# Fitting a minibinder to a Tubby C-terminal domain-containing protein

The binder covers a mixed surface on a Tubby C-terminal domain-containing protein from Bacillaceae. A helical stretch displays hydrophobic and positively charged side chains, next to a loop containing lysine, serine and valine.

Target sequence: MKVYTYKPPKVKSSTKSSNVVNEKGEIVCSFKRTFKYKWNRIADLFLENNYFVQYDIYSVDGSLLYQGTKIPRWGKTQYKIIHTATKEEFHITYLSWQTVSPEMQIASTSTSQTFVVKKDVMERARIYYNDIEIARWDMKMMKLFQSTIQIEESSPIQDPAFFVCFFQCVFYLGN

Starting binder, 74 residues: SDWVDSLNPESKAMFEQLEVQIDQIFAKLDELADKADADDPDEAEVRAIERKLRRMLREFMRDFMAFMRSVANQ

Co-folded model of the target and the binder:
């Protein structure tokens, strides 16, 4: 099991970069929220800070690794994550209209892999592949929103950048 | 930007002022983020910045509505 930690900006509309570290304290990637237009960012402040959502994840050498985007729509929101090097797309959709314990699906367009995401009522989320928990996200509001990602060795995705992109886009800003 | 160039001088000046206000709001948001992310934040200072931001946002909305009225009347 691999463990990664980060502290996102407490101000949700902030575009500041945040580092993600491994258990040794080494930076493995960084991320920031981005807006296509500054008028989108100002409008988002009146839209509960969660309408225009995009997160960019960078390698330690500054290369863009992943880009995650919220897709507003009638009914439940969808999200898309793009792996920039391969152009692989991951589509995130809700599996039910439940309001207490929402379930989501992550579907890769390239590998036909499908993951199930379950969020607890606390600030914790779990990702399953073939009914086995392969990743977990925890956020501690009392610790300056310190976030922890745990990735099991059995996970077909081992890149912490993917999971940071997913959890920041989908859960950090509120759903 | 072609539509901006079609504005009369008054509406164009209002739009340019809105752009300045947006930049000022974002600078204040960055200040809030820096102060709120500190290890031992000064909560009174953070709340003061939040109050200033709320005032700036109300002023922006008021000025934006005035701009929209100006555009509608040209």
């Amino acid at each position: 099991m691999k463990v990664y930690t980060y502290k996102p900006p407490k101000v949700k509309s902030s575009t500041k970069s945040s580092n993600v570290v491994n258990e040794k304290g080494e930076i493995v990637c960084s991320f920031k929220r981005t807006f296509k237009y500054k008028w989108n960012r100002i409008a988002d402040l009146f839209l509960e800070n969660n309408y225009f959502v995009q997160y960019d994840i960078y390698s330690v050498d500054g290369s863009l690794l992943y880009q995650g985007t919220k897709i507003p729509r009638w009914g439940k929101t969808q999200y898309k994550i793009i792996h920039t090097a391969t152009k692989e797309e991951f589509h995130i959709t809700y599996l039910s209209w439940q309001t207490v314990s929402p379930e989501m699906q992550i579907a890769s367009t390239s590998t036909s892999q499908t993951f199930v995401v379950k969020k607890d009522v606390m600030e914790r989320a779990r990702i399953y592949y073939n009914d086995i928990e392969i990743a977990r996200w925890d956020m501690k509001m009392m610790k300056l929103f310190q976030s922890t990602i745990q990735i099991e060795e059995s996970s077909p995705i081992q890149d912490p950048a993917f999971f940071v992109c997913f959890f920041q886009c989908v859960f950090y800003l509120g759903n | 930007s072609d539509w901006v160039d079609s504005l009369n001088p008054e509406s164009k000046a209002m739009f340019e002022q809105l752009e300045v206000q947006i930049d000022q709001i974002f600078a204040k948001l960055d200040e809030l983020a820096d102060k709120a992310d500190a290890d031992d934040p000064d909560e009174a200072e953070v709340r003061a910045i939040e109050r200033k931001l709320r005032r700036m946002l109300r002023e922006f909305m008021r000025d934006f509505m005035a701009f929209m009225r100006s555009v509608a009347n040209q």

The binder's second helix runs along target Lys38, Trp39, Arg41, Ile42 and Leu45 to the loop around Lys10 and Val11. Its third helix meets target Trp39, Ile42 and Phe46.

All structures and outcomes here come from a structure prediction model, not from experiments. Each trial mutates the working design, the best binder so far. Residues belong to the binder unless marked as the target's.

## Trial 1: valine in place of Ile22, glutamine in place of Lys52

Ile22 touches target Lys38, Trp39 and Ile42, while Lys52 makes no lasting contact. What does this pair do?

Prediction: Computed binding goes down, and the starting binder stays. Val22 misses target Lys38, and Gln52 remains unengaged. Leu18, Glu19 and Phe64 lose their contacts with target Trp39, which may explain the decline.

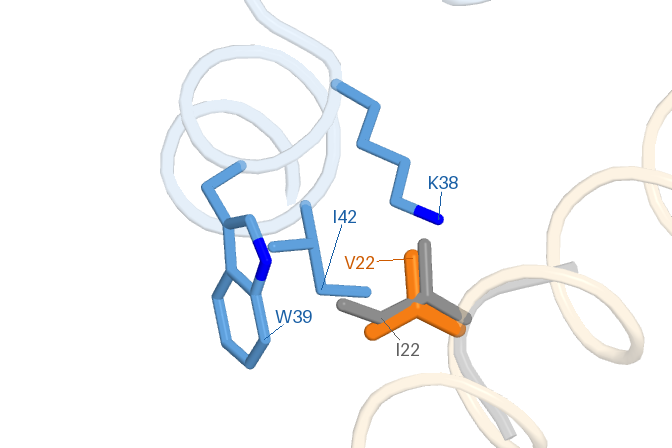
Valine in place of Ile22 beside target Lys38, Trp39 and Ile42, with the old side chain gray, the new orange and the target blue. Throughout, dashed lines are the polar contacts of just the one model drawn; the text goes by what most predictions agree on, which may be fewer bonds.

## Trial 2: valine in place of Ile22, aspartate in place of Phe26

Both original residues lie against target Lys38 and Ile42; Ile22 also meets target Trp39, and Phe26 target Arg41. Can smaller side chains serve?

Prediction: The calculation favors the pair, which enters the working design. Both residues let go of target Ile42, but Asp26 forms a salt bridge and a backbone hydrogen bond with target Arg41. Since Val22 also appears in the unfavorable first trial, charge pairing is the likelier cause.

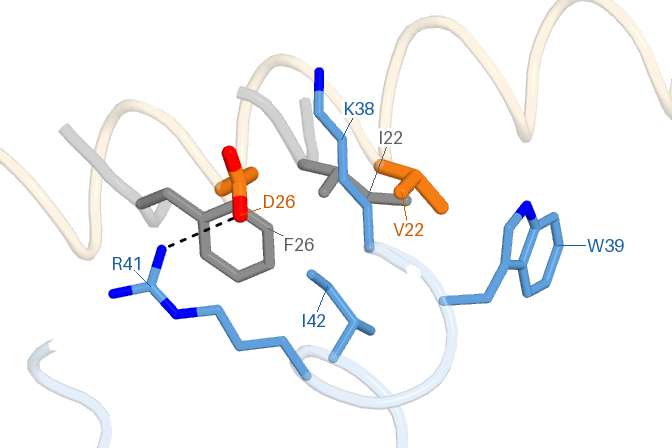
Aspartate in place of Phe26 and valine in place of Ile22, with target Lys38, Trp39, Arg41 and Ile42.

## Trial 3: tyrosine in place of Ala36, isoleucine in place of Ala38

Ala36 makes a backbone hydrogen bond with target Lys10, which the binder's loop residue Ala38 only grazes. Does bulk matter here?

Prediction: The pair is neutral and is not kept. Tyr36 adds contact with target Lys10 and Val11, and Ile38 gains a backbone hydrogen bond to that lysine. Extra contact at this edge apparently adds little.

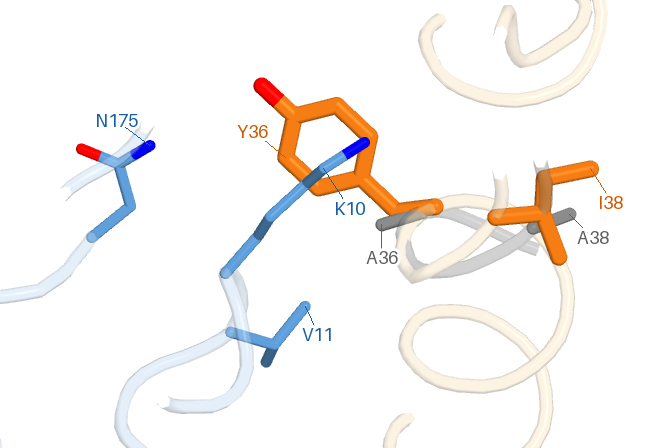
Tyrosine in place of Ala36 and isoleucine in place of Ala38, with target Lys10 and Val11.

## Trial 4: asparagine in place of Glu19, histidine in place of Asp23

Glu19 now hydrogen-bonds to target Trp39, and Asp23 forms a salt bridge with target Lys38. What follows from removing both negative charges?

Prediction: The modelled interaction gets stronger, and both mutations join the working design. Asn19 retains the hydrogen bond, His23 rests against target Lys38, and Val22 regains target Ile42. Asp26 now pairs with target Lys38 as well as Arg41, perhaps because neighboring acids no longer compete.

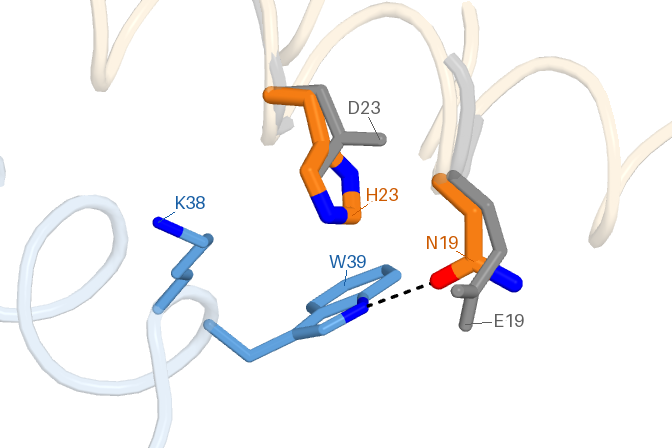
Asparagine in place of Glu19 and histidine in place of Asp23, with target Lys38 and Trp39.

## Trial 5: isoleucine in place of Phe15, phenylalanine in place of Asp26

Phe15 contacts target Trp39, and Asp26 bridges target Lys38 and Arg41. How does a more hydrophobic face fare?

Prediction: Computed binding drops sharply, so neither mutation stays. Ile15 still meets target Trp39 and Phe26 reaches target Ile42, but position 26 loses its salt bridges and Asn19 its hydrogen bond. Nonpolar contact seems a poor substitute.

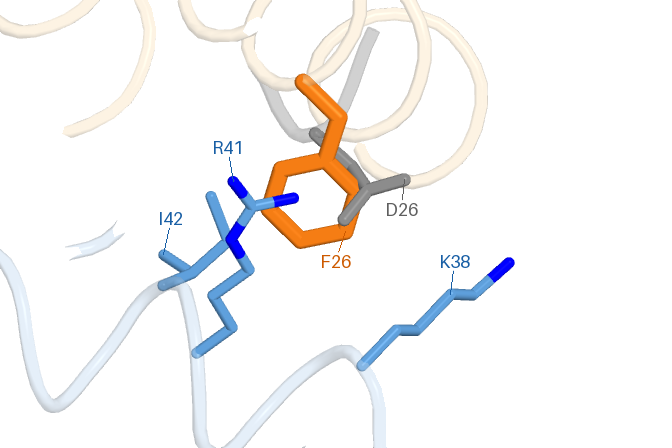
Phenylalanine in place of Asp26, with target Lys38, Arg41 and Ile42.

## Trial 6: leucine in place of Ile25, lysine in place of Ala36

Ile25 sits against target Ile42, and Ala36 bonds through the backbone to target Lys10. Do these side chains matter?

Prediction: Computed binding is about level, and the working design stands. Leu25 preserves the hydrophobic contact. Lys36 leans on target Lys10 and Val11 and keeps the backbone bond, which probably needs no particular side chain.

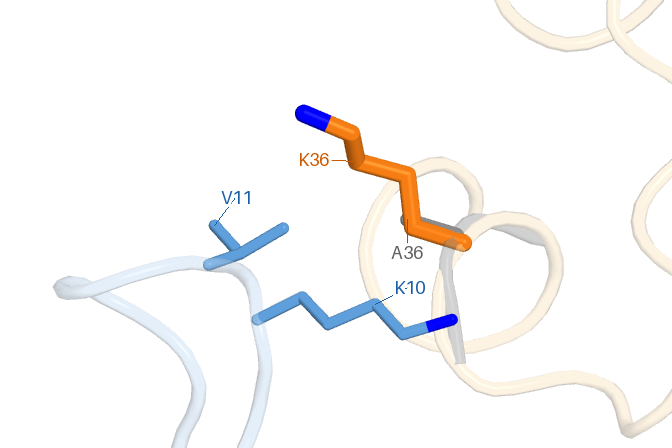
Lysine in place of Ala36, with target Lys10 and Val11.

## Trial 7: tyrosine in place of Asp26, glutamate in place of Phe64

Asp26 pairs with target Lys38 and Arg41, while Phe64 touches target Trp39. Can ring and acid trade places?

Prediction: The pair is strongly disfavored and is dropped. The model cannot place the binder reliably. Lost charge pairing and an acid beside the tryptophan are both plausible causes.

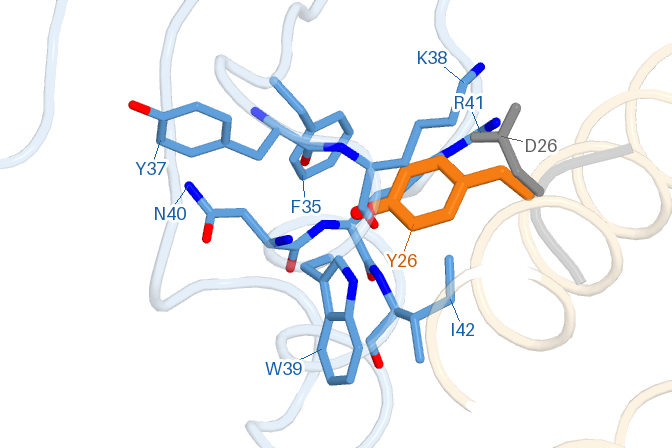
Tyrosine in place of Asp26, overlaid on the earlier pose, near target Lys38, Trp39, Arg41 and Ile42.

## Trial 8: alanine in place of Leu29, histidine in place of Leu57

Leu29 contacts target Arg41 and Leu45; Leu57 contacts target Leu45 and Phe46. Are the leucines replaceable?

Prediction: The modelled interaction gets much weaker, and the leucines stay. Ala29 hardly reaches its partners, and His57 retains only target Phe46. Uncovering target Leu45 from both sides probably costs hydrophobic burial.

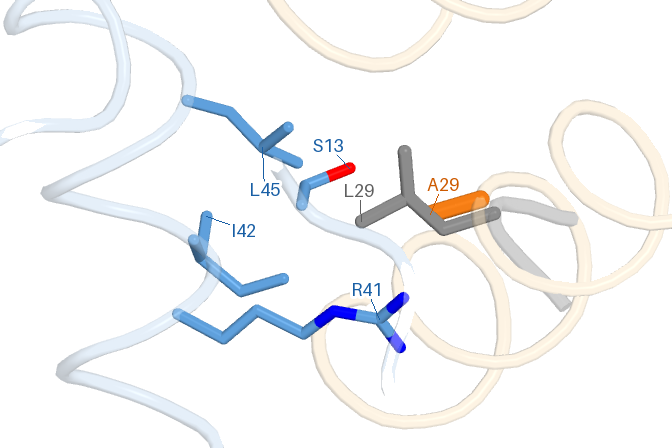
Alanine in place of Leu29, with target Ser13, Arg41, Ile42 and Leu45.

## Trial 9: phenylalanine in place of Asn19, tyrosine in place of Ala33

Asn19 hydrogen-bonds to target Trp39, and Ala33 touches target Ser14. What do aromatic rings bring?

Prediction: They are highly deleterious together and are discarded. Phe19 loses the hydrogen bond and only brushes target Trp39. Tyr33 spreads over target Val11, Ser13 and Ser14, but Leu32, Ala36 and Phe60 each lose contact, suggesting a shifted fit.

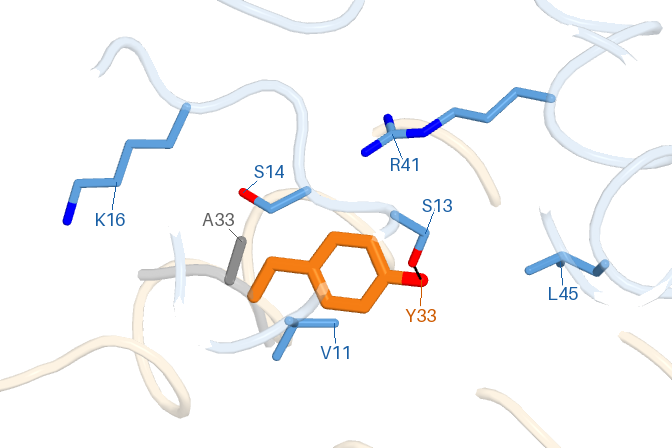
Tyrosine in place of Ala33, with target Val11, Ser13, Ser14 and Lys16.

## Trial 10: glutamate in place of Asn19, leucine in place of Asp26

Asn19 bonds to target Trp39, and Asp26 to target Lys38 and Arg41. Does the acid's location matter?

Prediction: Computed binding goes down, leaving the working design unchanged. Glu19 keeps the hydrogen bond. Leu26 touches target Lys38, Arg41 and Ile42 but cannot form salt bridges, the likelier source of the loss.

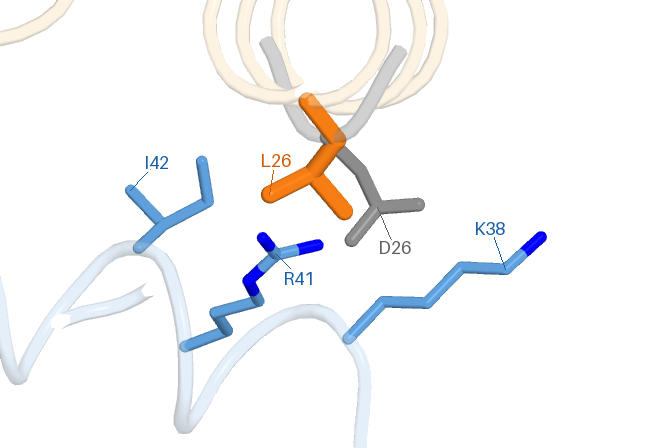
Leucine in place of Asp26, with target Lys38, Arg41 and Ile42.

## Trial 11: alanine in place of Leu57, leucine in place of Phe60

Leu57 covers target Leu45 and Phe46, and Phe60 spans target Trp39, Ile42 and Phe46. What happens when both shrink?

Prediction: The calculation strongly disfavors the pair, which is set aside. Ala57 keeps only target Phe46, Leu60 just skims target Ile42, and Phe15 loses target Trp39. The hydrophobic patch appears underfilled.

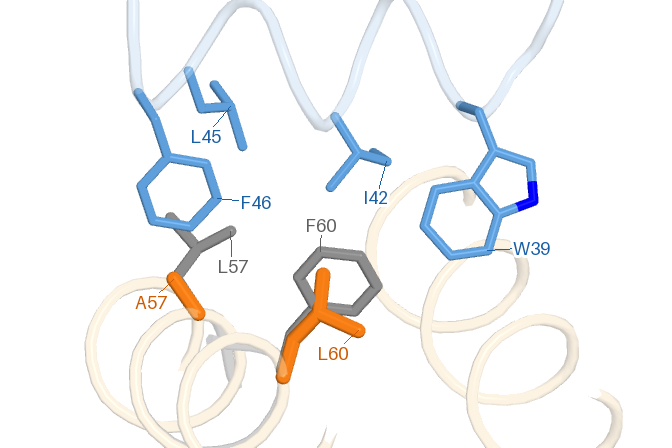
Leucine in place of Phe60 and alanine in place of Leu57, with target Trp39, Ile42, Leu45 and Phe46.

## Trial 12: aspartate in place of Asn19, serine in place of Ala33

Asn19 bonds to target Trp39, while Ala33 rests by target Ser14. How do small polar replacements fare?

Prediction: The pair is neutral and is not adopted. Asp19 preserves the hydrogen bond; Ser33 touches target Val11 and hydrogen-bonds to target Ser14. That new bond may merely replace one to water.

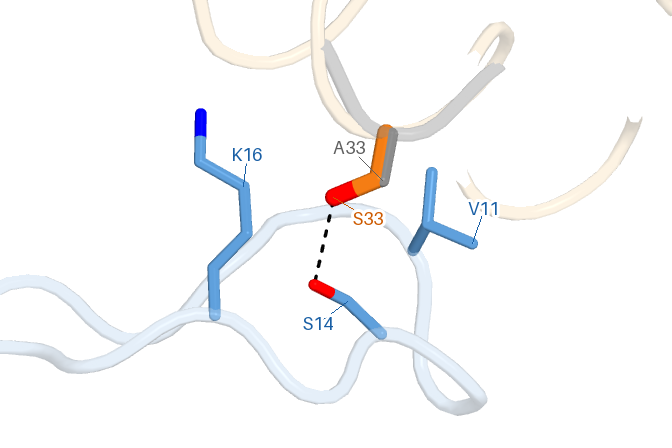
Serine in place of Ala33, with target Val11, Ser14 and Lys16.

## Trial 13: tryptophan in place of Leu29, tryptophan in place of Phe60

Leu29 meets target Arg41 and Leu45, and Phe60 meets target Trp39, Ile42 and Phe46. What does enlarging both do?

Prediction: Computed binding falls steeply, and neither mutation is kept. No dependable binding arrangement emerges. Crowding by either ring is plausible, but there are no contacts to confirm it.

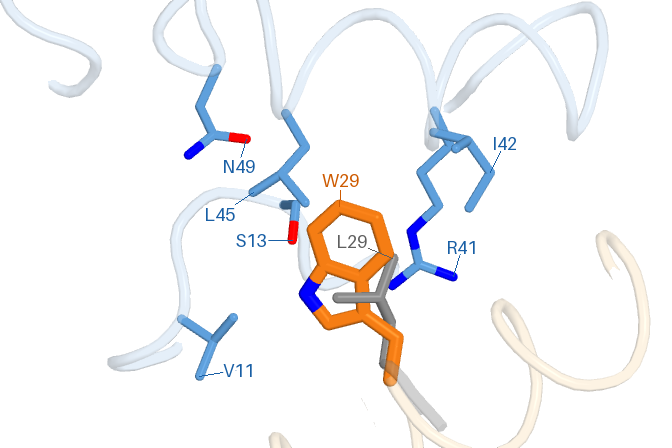
Tryptophan in place of Leu29, with target Val11, Ser13, Arg41, Ile42 and Leu45.

## Trial 14: tyrosine in place of Leu57, isoleucine in place of Phe64

Leu57 lies against target Leu45 and Phe46, and Phe64 against target Trp39. Can the third helix carry its ring elsewhere?

Prediction: The modelled interaction weakens greatly, so the originals remain. Tyr57 loses target Phe46, and Ile64 has no lasting partner. Shape seems to matter as well as hydrophobicity.

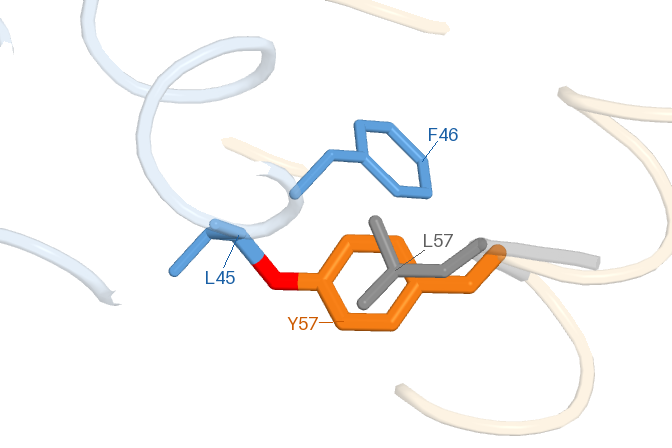
Tyrosine in place of Leu57, with target Leu45 and Phe46.

## Trial 15: tryptophan in place of Asp26, aspartate in place of Ala38

Asp26 bridges target Lys38 and Arg41, while binder Ala38 grazes target Lys10. Can an acid work from the binder's loop?

Prediction: The pair is deleterious and is left out. Trp26 contacts both former partners and hydrogen-bonds to the target Lys38 backbone, while Asp38 stays marginal. Neither seems to repay the salt bridges lost at position 26.

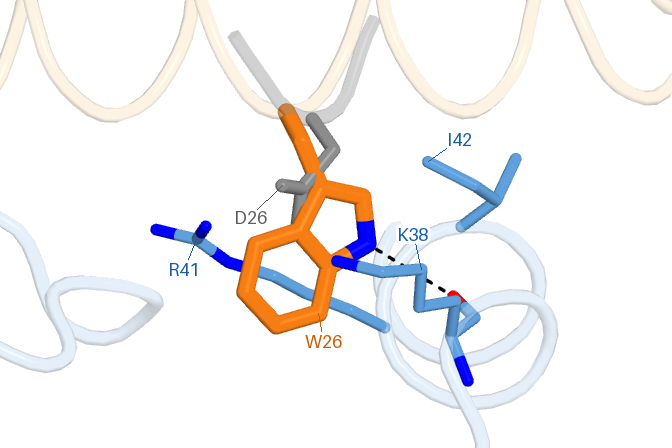
Tryptophan in place of Asp26, with target Lys38, Arg41 and Ile42.

## Trial 16: isoleucine in place of Val22, leucine in place of Asp26

Val22 touches target Lys38, Trp39 and Ile42, beside the salt bridges of Asp26. How do two larger aliphatic residues fare?

Prediction: Computed binding goes down markedly, and the working design holds. Ile22 misses target Lys38, and Leu26 again trades charge pairing for nonpolar contact. The decline exceeds that with Leu26 in trial 10, so its neighbors probably matter too.

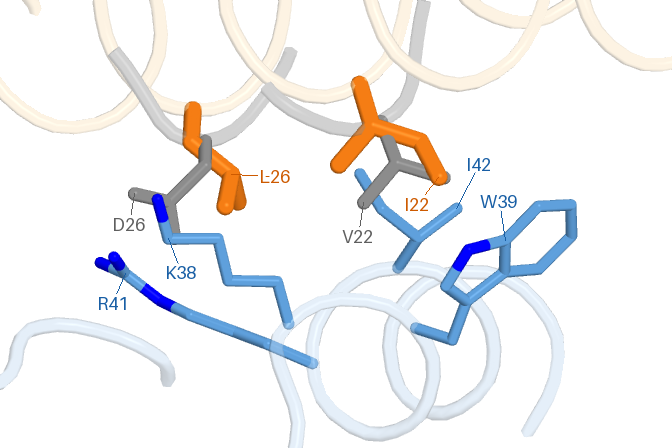
Leucine in place of Asp26 and isoleucine in place of Val22, with target Lys38, Trp39, Arg41 and Ile42.

## Trial 17: tyrosine in place of Phe15, isoleucine in place of Leu29

Phe15 contacts target Trp39, and Leu29 contacts target Arg41 and Leu45. Are close relatives interchangeable?

Prediction: The calculation disfavors the pair, and it is not retained. Ile29 keeps both partners and adds target Ser13, but Tyr15 scarcely reaches target Trp39, the more evident weakness.

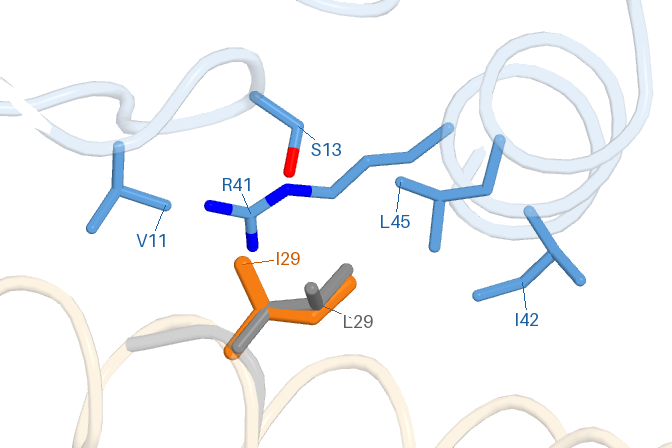
Isoleucine in place of Leu29, with target Val11, Ser13, Arg41, Ile42 and Leu45.

## What this target wants from a binder

The best design comes from trial 4 and carries Asn19, Val22, His23 and Asp26. Its interface is confidently modelled, and its computed binding is far better than the starting binder's.

Final binder: SDWVDSLNPESKAMFEQLNVQVHQIDAKLDELADKADADDPDEAEVRAIERKLRRMLREFMRDFMAFMRSVANQ

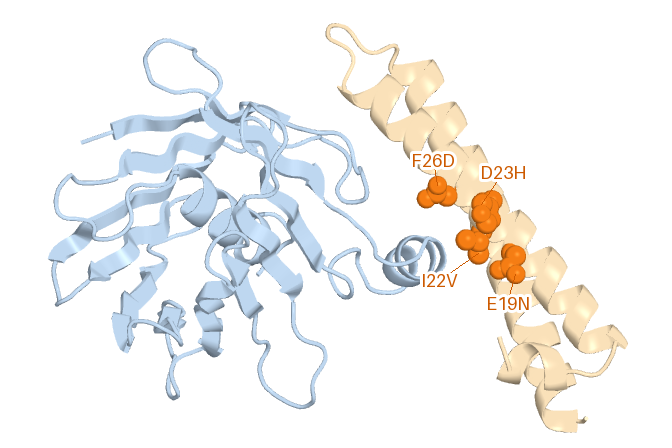
The final complex, with the target pale blue, the binder pale orange and the mutated side chains as orange spheres.

Mutations come in pairs, so individual roles are inferred. The predictions favor aspartate at position 26, facing target Lys38 and Arg41; every pair that puts an aromatic residue or leucine there fares worse. Nearby, they favor compact Val22, His23 and a short polar residue at 19 that hydrogen-bonds to target Trp39.

Around target Trp39, Ile42, Leu45 and Phe46, they favor phenylalanine at 15, 60 and 64 and leucine at 29 and 57, supported by Leu18, Ile25 and Met61. Toward the target loop, alanine or serine suits position 33, and larger residues at 36 bring no computed gain. The predictions argue against trading the central salt bridges for bulk, and against shrinking, enlarging or adding polarity to the phenylalanines and leucines that cover the hydrophobic patch.